User: The target is the bleomycin resistance protein from Dyadobacter.

Target sequence: MLTDINPKLPMRDKAVTKDFYLNKLGFEQFGSDIYEDYLMVKKDNIQIHFFEFKEIDPKENYGMVYIRTNDIEKWYQLALDQKVSIPTAGHLQIKPWRQKEFAILDPDSNLLTFGESL

Starting minibinder: GLPTYLVSVKNDKIDVEEFEAEDEEAAVAEAKVAAAEIAAENGWDIDKSEVTLFKKEGENFVFVRLIK

The predicted pose of the binder on its target:
Amino acid sequence: MLTDINPKLPMRDKAVTKDFYLNKLGFEQFGSDIYEDYLMVKKDNIQIHFFEFKEIDPKENYGMVYIRTNDIEKWYQLALDQKVSIPTAGHLQIKPWRQKEFAILDPDSNLLTFGESL
Amino acid sequence: GLPTYLVSVKNDKIDVEEFEAEDEEAAVAEAKVAAAEIAAENGWDIDKSEVTLFKKEGENFVFVRLIK
Repeated sequence: MLTDINPKLPMRDKAVTKDFYLNKLGFEQFGSDIYEDYLMVKKDNIQIHFFEFKEIDPKENYGMVYIRTNDIEKWYQLALDQKVSIPTAGHLQIKPWRQKEFAILDPDSNLLTFGESL
Repeated sequence: GLPTYLVSVKNDKIDVEEFEAEDEEAAVAEAKVAAAEIAAENGWDIDKSEVTLFKKEGENFVFVRLIK
């Protein structure tokens, strides 16, 4: 039996990524912080891991995750309040497949899509 | 035709209703009425429900504002 899956996303600068996820999005860092090229963050029941990739071009980064929530409007308001980058088509909306969705870009242009079923 | 809107009422679950309105202010007024009806139909306390307005744009309903 598989028990969990946790995405691993690239980051160019660990300090920048920590500031974004911890201070803007309210995630917590966990695990050992002795590795300069790795970061683990968690919120509620989800984890996101980051590996260092200094040379990644943000315009060519296809790192992406889909995060399910039961409180999408509060997460959307948090993103607006913290002035997080929202792509043009990523503002909160209800899709034809009956999902409320919005999307944000982190500092390395990883795409985080938030979803809640109607 | 008139623009189409959707009100979303969230309590234990989410229920929605589509409706037409002349403009956003008219849509907010109608959404409040529809939200009270949705809450009554589901046995929800409207004062503990989250009410959100969306506007139809193409195939999607795009967020307009939080009503309460």

Reply: All structures and binding changes discussed here are computational predictions rather than experimental observations.

User: What do p.Ser8Asp and p.Val62Ser, in binder strands 1 and 4, do?

Reply: Predicted binding is stronger. Ser8 hydrogen-bonds to target Lys100, and Asp8 turns this into a salt bridge, though it lies near the target's like-charged Glu73. Val62 only grazes target Leu92 and Gln93, whereas Ser62 hydrogen-bonds to Gln93. Either polar pairing could explain the gain, which comes despite binder Phe54 losing contact with Gln93 and Lys100. This candidate becomes the template.

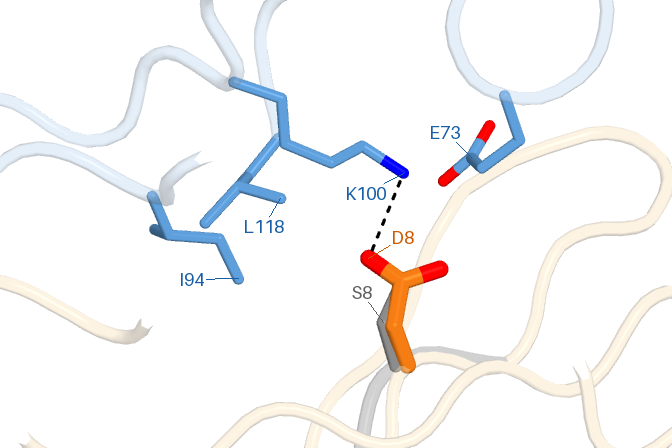
The p.Ser8Asp site with target Glu73 and Lys100; close-ups show the old side chain gray, the new one orange and target residues blue. Each close-up shows one of several predicted models, with close polar atoms joined by dashes; the discussion ignores those that don't recur across predictions.

User: What about p.Lys10Asn in strand 1, with p.Glu50Lys and p.Phe54Tyr in strand 3?

Reply: They make predicted binding much weaker. Lys10 forms salt bridges with target Glu73 and Glu116 and a hydrogen bond to the target's Asn70 backbone; Asn10 holds none of these. Binder Ile14 also leaves target Glu116 and Leu118. Lys50 pairs with target Asp71 and Glu73, Tyr54 hydrogen-bonds to Glu73, and binder Asn11 finds new hydrogen bonds, but these apparently cannot compensate.

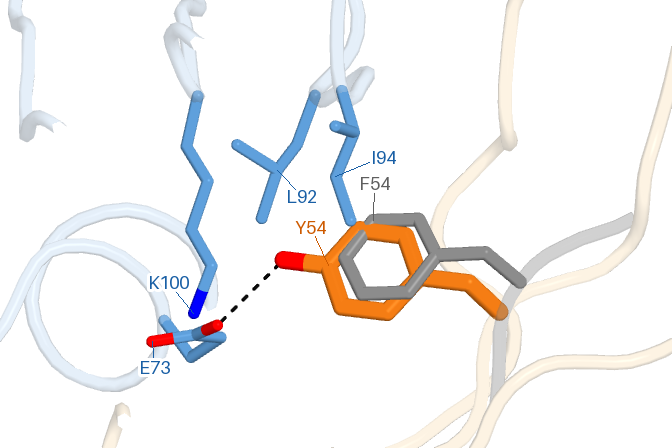
The p.Phe54Tyr site with target Glu73, Leu92 and Ile94.

User: And p.Asp8Trp, p.Lys10Tyr and p.Ile14Trp, across strands 1 and 2?

Reply: Predicted binding is far weaker, with no reliable placement on the target. The charges facing target Lys100, Glu73 and Glu116 disappear, and bulky rings probably suit this charged patch poorly.

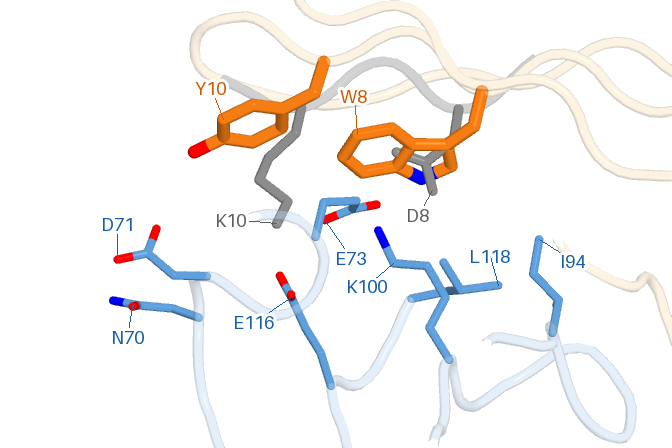
The p.Asp8Trp and p.Lys10Tyr sites with target Glu73, Lys100 and Glu116.

User: How do p.Lys10Glu and, in strand 4, p.Phe61Tyr fare?

Reply: The candidate is predicted to bind much more weakly. Glu10 gains a salt bridge to target Lys100 but faces the acidic Glu73 and Glu116, so attraction likely becomes repulsion. Tyr61 preserves the backbone hydrogen bond to target Ile94, although binder Asn60 loses its bond to target Gln93.

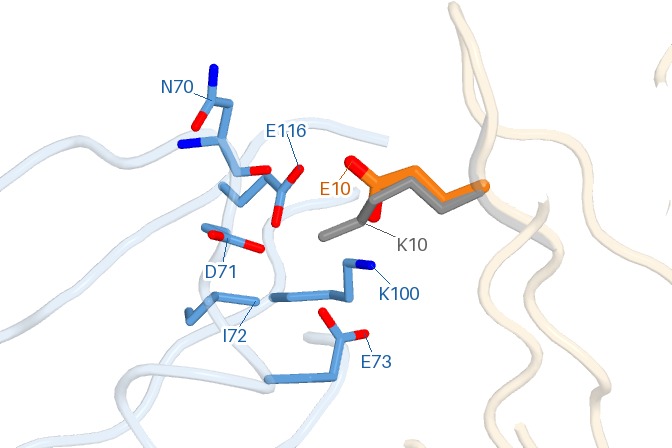
The p.Lys10Glu site with target Glu73, Lys100 and Glu116.

User: What follows from p.Val33Arg in the helix, p.Glu50Ile and, in strand 4, p.Phe63Tyr?

Reply: Stronger predicted binding. Glu50 sits close to the acidic target residues Asp71 and Glu73; Ile50 removes that like charge and rests against Glu73. Tyr63, like the phenylalanine, lies against target Tyr76 and Leu92 and bonds to Leu92 backbone to backbone. Residue 33 has no lasting target contact either way. Relief of repulsion is a plausible cause, though no mutation is isolated. All three enter the template.

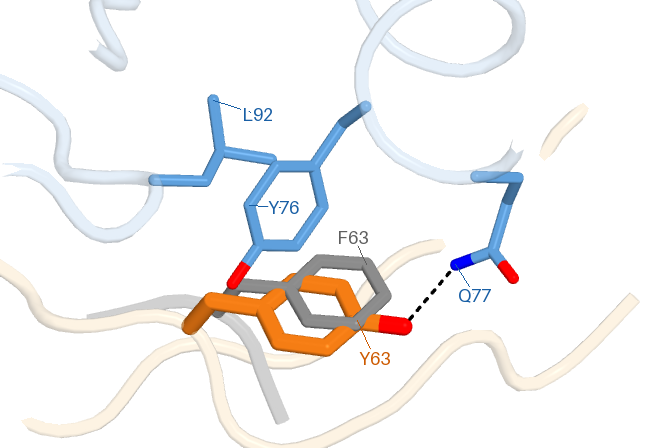
The p.Phe63Tyr site with target Tyr76, Gln77 and Leu92.

User: What about p.Asp8Gln, with p.Glu59Ala in a loop and p.Asn60Gln starting strand 4?

Reply: Predicted binding becomes far weaker, and the binder's placement is uncertain. Neutral Gln8 cannot form the salt bridge with target Lys100, and the longer Gln60 may misalign the hydrogen bond to target Gln93. Glu59 only brushes target Pro96, so its role is unclear.

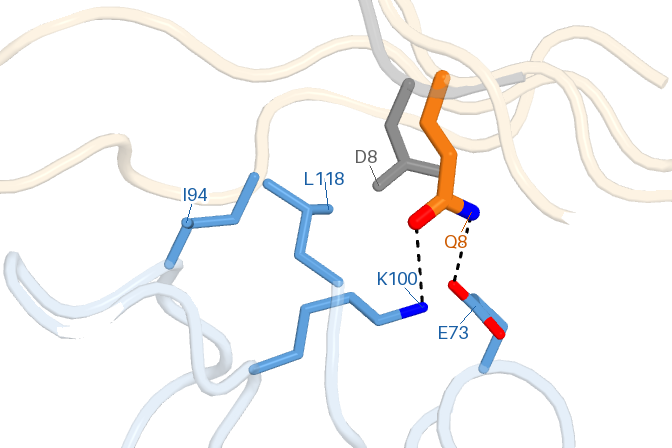
The p.Asp8Gln site with target Glu73 and Lys100.

User: And p.Glu59Asp, p.Asn60Phe and p.Phe61Gly?

Reply: This one has weaker predicted binding. Asp59 meets target Pro96, and Phe60 spreads over target Gln93, Lys95 and Pro96 but gives up the hydrogen bond to Gln93. Gly61 keeps the backbone bond to target Ile94, while binder Leu6 loses touch with that residue. The added surface contact seemingly does not cover these losses.

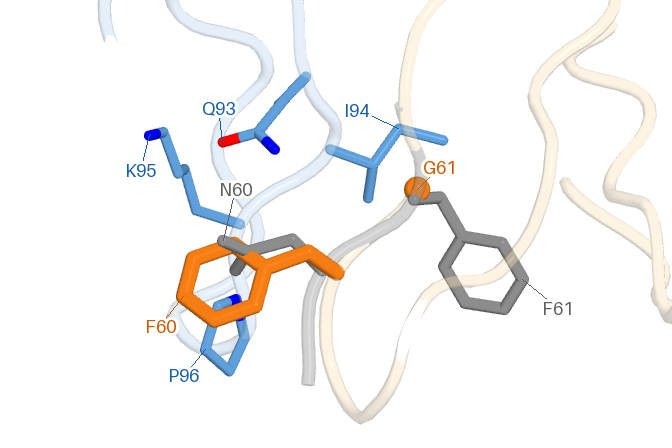
The p.Asn60Phe and p.Phe61Gly sites with target Gln93, Ile94, Lys95 and Pro96.

User: What happens with p.Val16Ser in strand 2, p.Glu59Arg and p.Phe61Tyr?

Reply: Much weaker binding is predicted, without a dependable pose. In the template, Val16 and Glu59 only skim target Leu118 and Pro96, and Phe61 binds target Ile94 through its backbone, so the contacts do not explain the drop.

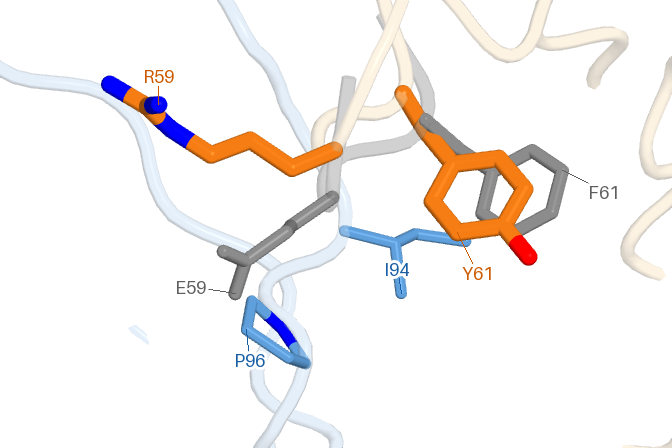
The p.Phe61Tyr and p.Glu59Arg sites, overlaid on the template's pose, with target Ile94 and Pro96.

User: How about p.Ile14Thr, p.Glu59Arg and p.Phe61Ile?

Reply: Predicted binding is much weaker. The smaller Thr14 still reaches target Leu118 but no longer Glu116, and Arg59 makes no lasting contact. Ile61 keeps the backbone bond to target Ile94, yet binder Asn60 and Ser62 both lose their hydrogen bonds to target Gln93, suggesting a disturbed strand 4.

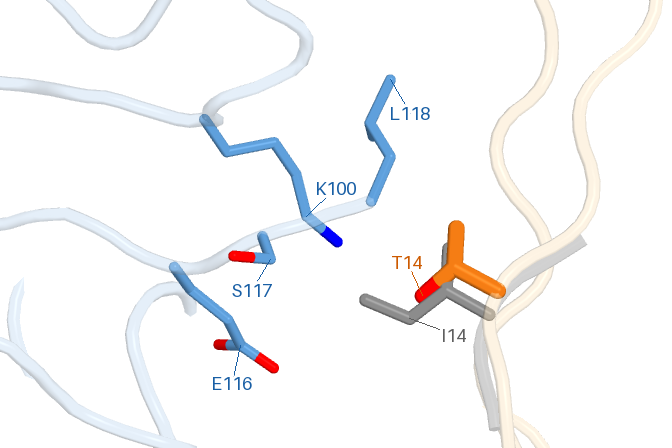
The p.Ile14Thr site with target Glu116 and Leu118.

User: And p.Glu59Met, p.Asn60Arg and p.Tyr63Trp?

Reply: Together they give weaker predicted binding. Met59 leans on target Pro96, and Trp63 retains the tyrosine's contacts. Arg60 still hydrogen-bonds to target Gln93 but brings a positive charge beside target Lys95, which may be the cost.

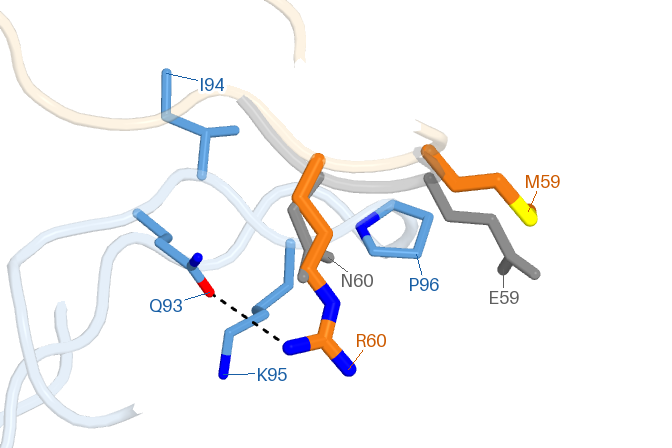
The p.Asn60Arg and p.Glu59Met sites with target Gln93, Lys95 and Pro96.

User: What do p.Glu25Ala in the helix and p.Ile67Leu in strand 4 do?

Reply: Predicted binding is essentially unchanged. Neither position engages the target before or after, and the template stays as it is.

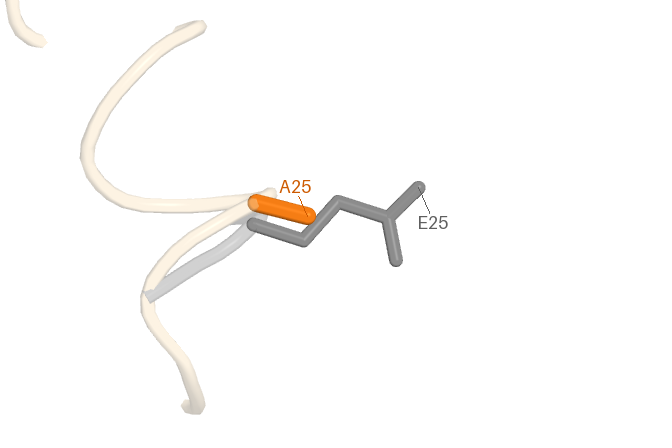
The p.Glu25Ala site, with no target residue near enough to draw.

User: What about p.Leu6Gln and p.Lys10Phe, both in strand 1?

Reply: The pair leaves predicted binding far weaker, with no trustworthy pose. Gln6 puts a polar group where leucine meets the hydrophobic target Ile94, and Phe10 cannot form salt bridges with target Glu73 and Glu116. Either could be responsible.

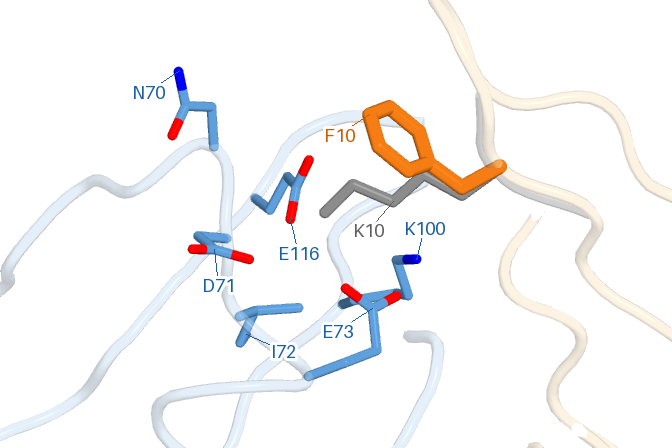
The p.Lys10Phe site, overlaid on the template's pose, with target Asn70, Glu73 and Glu116.

User: And p.Phe54Met, p.Glu59Asp and p.Tyr63Phe?

Reply: Binding is predicted to be much weaker. Phe54 covers target Leu92, Gln93 and Ile94, whereas Met54 misses Leu92. Asp59 still only grazes target Pro96, and Phe63 keeps the tyrosine's contacts. Since earlier templates also carry Phe63, losing the ring at 54 is a reasonable suspect.

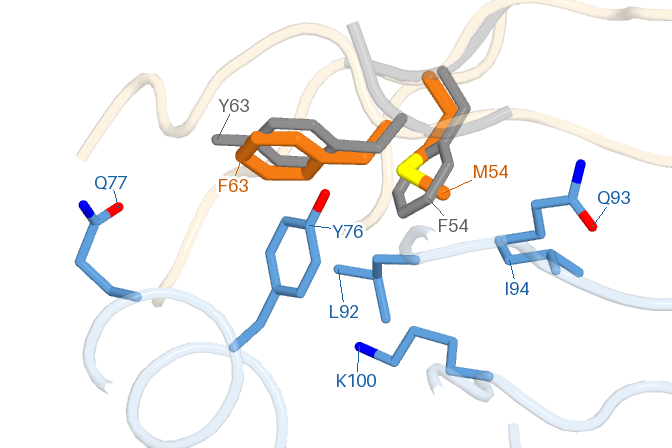
The p.Phe54Met and p.Tyr63Phe sites with target Tyr76, Leu92, Gln93 and Ile94.

User: How do p.Leu6Ala, p.Ile14Glu and p.Asn60Gly compare with the template?

Reply: Their predicted binding is far weaker. Ala6 falls short of target Ile94. Glu14 gains a salt bridge to target Lys100 but approaches the like-charged Glu73 and Glu116. Gly60 has no side chain for target Gln93, and binder Ser62 loses its bond there too. The damage is probably shared.

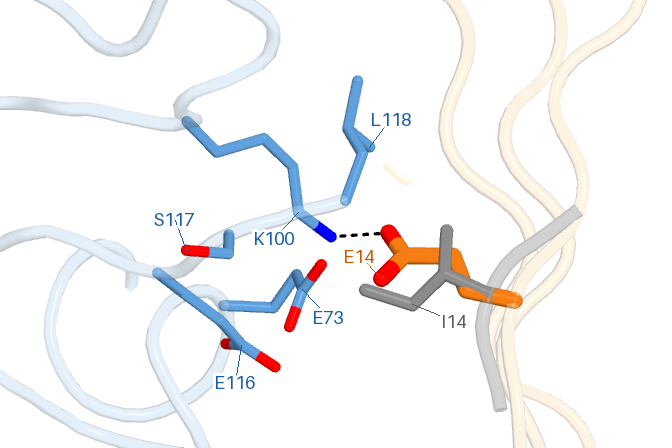
The p.Ile14Glu site with target Glu73, Lys100, Glu116 and Leu118.

User: What about p.Glu59Arg with p.Phe61Arg?

Reply: The prediction is much weaker binding. Arg59 hardly reaches target Pro96, and Arg61 keeps the backbone bond to target Ile94. Next door, binder Ser62 loses its hydrogen bond to target Gln93, and binder Asn60 fits less closely against it. As with Ile61 and Arg59, the cost may be indirect.

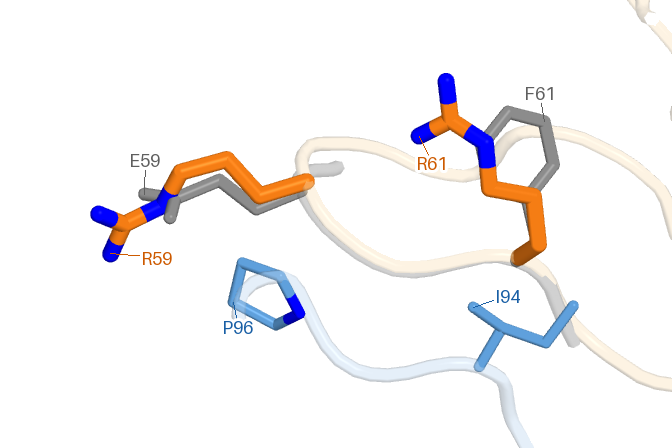
The p.Phe61Arg and p.Glu59Arg sites with target Ile94 and Pro96.

User: And p.Asp8Glu, p.Ile50Lys and p.Phe61Val?

Reply: Predicted binding comes out far weaker. Glu8 retains the salt bridge to target Lys100, and Val61 the backbone bond to target Ile94. Lys50 pairs with target Asp71 and Glu73, but binder Lys10 loses its bridge to Glu73, and binder Ile14 leaves target Glu116. The lysines might compete, although that cannot explain the earlier Lys50 candidate, which lacks Lys10.

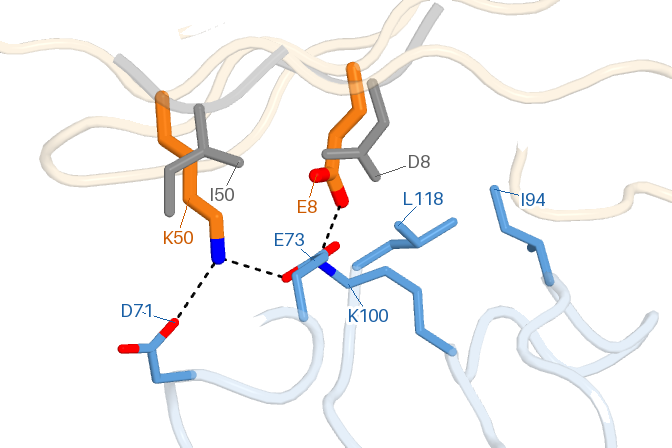
The p.Asp8Glu and p.Ile50Lys sites with target Asp71, Glu73 and Lys100.

User: What do p.Thr4Ile in strand 1 and p.Glu37Lys in the helix do?

Reply: They leave predicted binding about the same. Neither site has a lasting target contact, which probably explains why even a charge reversal passes unnoticed. The template is retained.

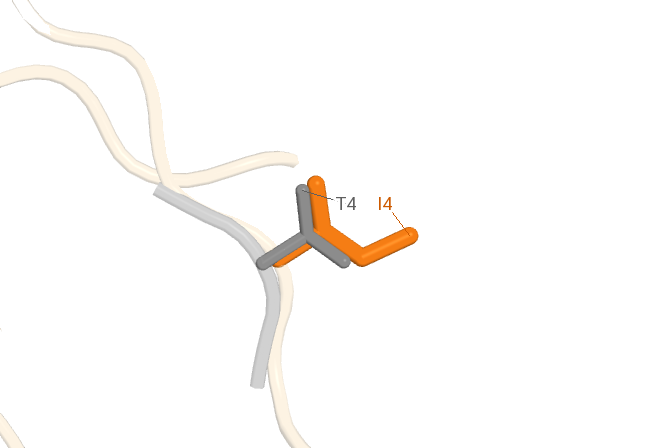
The p.Thr4Ile site, with no target residue near enough to draw.

User: How about p.Asn60Phe with p.Ser62Leu?

Reply: Predicted binding turns much weaker, and no reliable pose emerges. Both original side chains hydrogen-bond to target Gln93, and neither replacement can. The earlier Phe60 candidate keeps Ser62 and suffers less, hinting that the serine matters, though other mutations differ too.

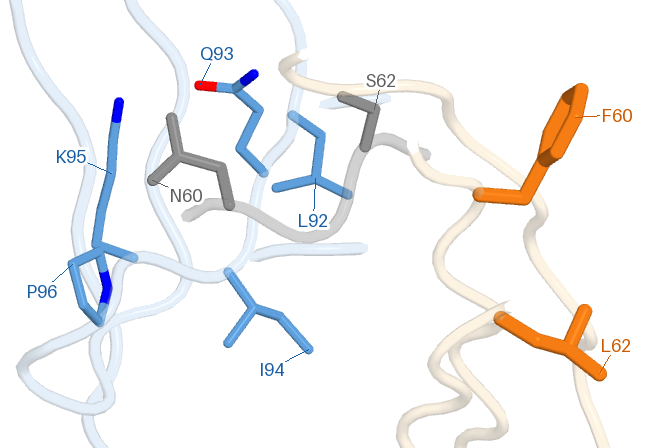
The p.Asn60Phe and p.Ser62Leu sites, overlaid on the template's pose, with target Leu92, Gln93 and Lys95.

User: And p.Lys10Glu, p.Glu59Leu and p.Tyr63Gln?

Reply: Far weaker binding is predicted, with the placement unresolved. Glu10 would again face the acidic target Glu73 and Glu116, and Gln63 removes the ring lying against target Tyr76 and Leu92. Leu59 alters only a marginal contact with target Pro96.

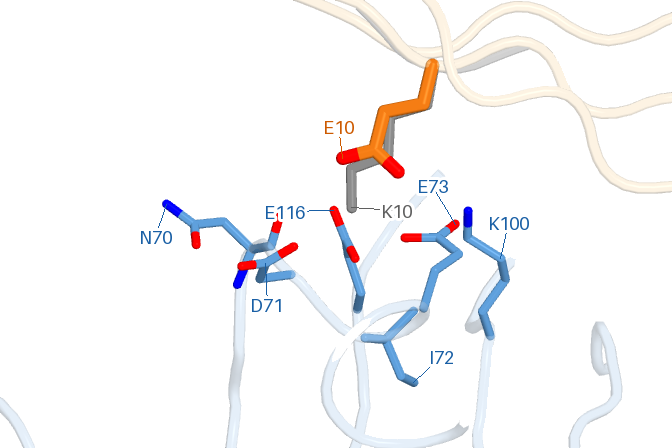
The p.Lys10Glu site, overlaid on the template's pose, with target Asn70, Glu73 and Glu116.

User: Which design is best overall?

Reply: The template carrying p.Ser8Asp, p.Val33Arg, p.Glu50Ile, p.Val62Ser and p.Phe63Tyr. Its predicted binding is much stronger than the starting design's, and its interface is modelled with confidence.

Final sequence: GLPTYLVDVKNDKIDVEEFEAEDEEAAVAEAKRAAAEIAAENGWDIDKSIVTLFKKEGENFSYVRLIK

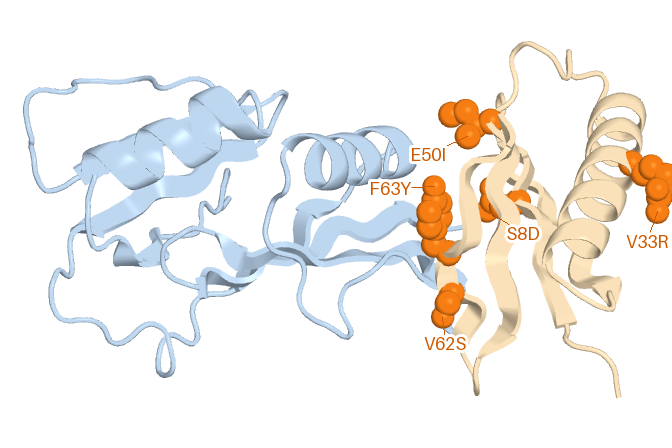
The whole final complex, with the target pale blue, the binder pale orange and side chains that differ from the start as orange spheres.

User: What does this target want from a binder?

Reply: The predictions favor a strand that pairs with the target's backbone at Leu92 and Ile94, here through binder residues 63 and 61. Beside it, they favor small polar side chains, Asn60 and Ser62, for target Gln93. Hydrophobic cover comes from binder Leu6 and Phe54 over target Ile94, an aromatic ring at 63 against target Tyr76 and Leu92, and binder Ile14 against target Leu118.

At the charged patch, they favor binder Lys10 for target Glu73 and Glu116, binder Asp8 for target Lys100, and neutral Ile50 beside Glu73. Every candidate replacing Lys10 has much weaker predicted binding.

They argue against acids at binder positions 10, 14 and 50, lysine at 50, arginine at 60, and stripping hydrogen bonds from target Gln93. Candidates replacing binder Glu59 or Phe61 also fare worse, for reasons the contacts leave unclear. Because mutations always come in groups, each single-position preference remains an inference.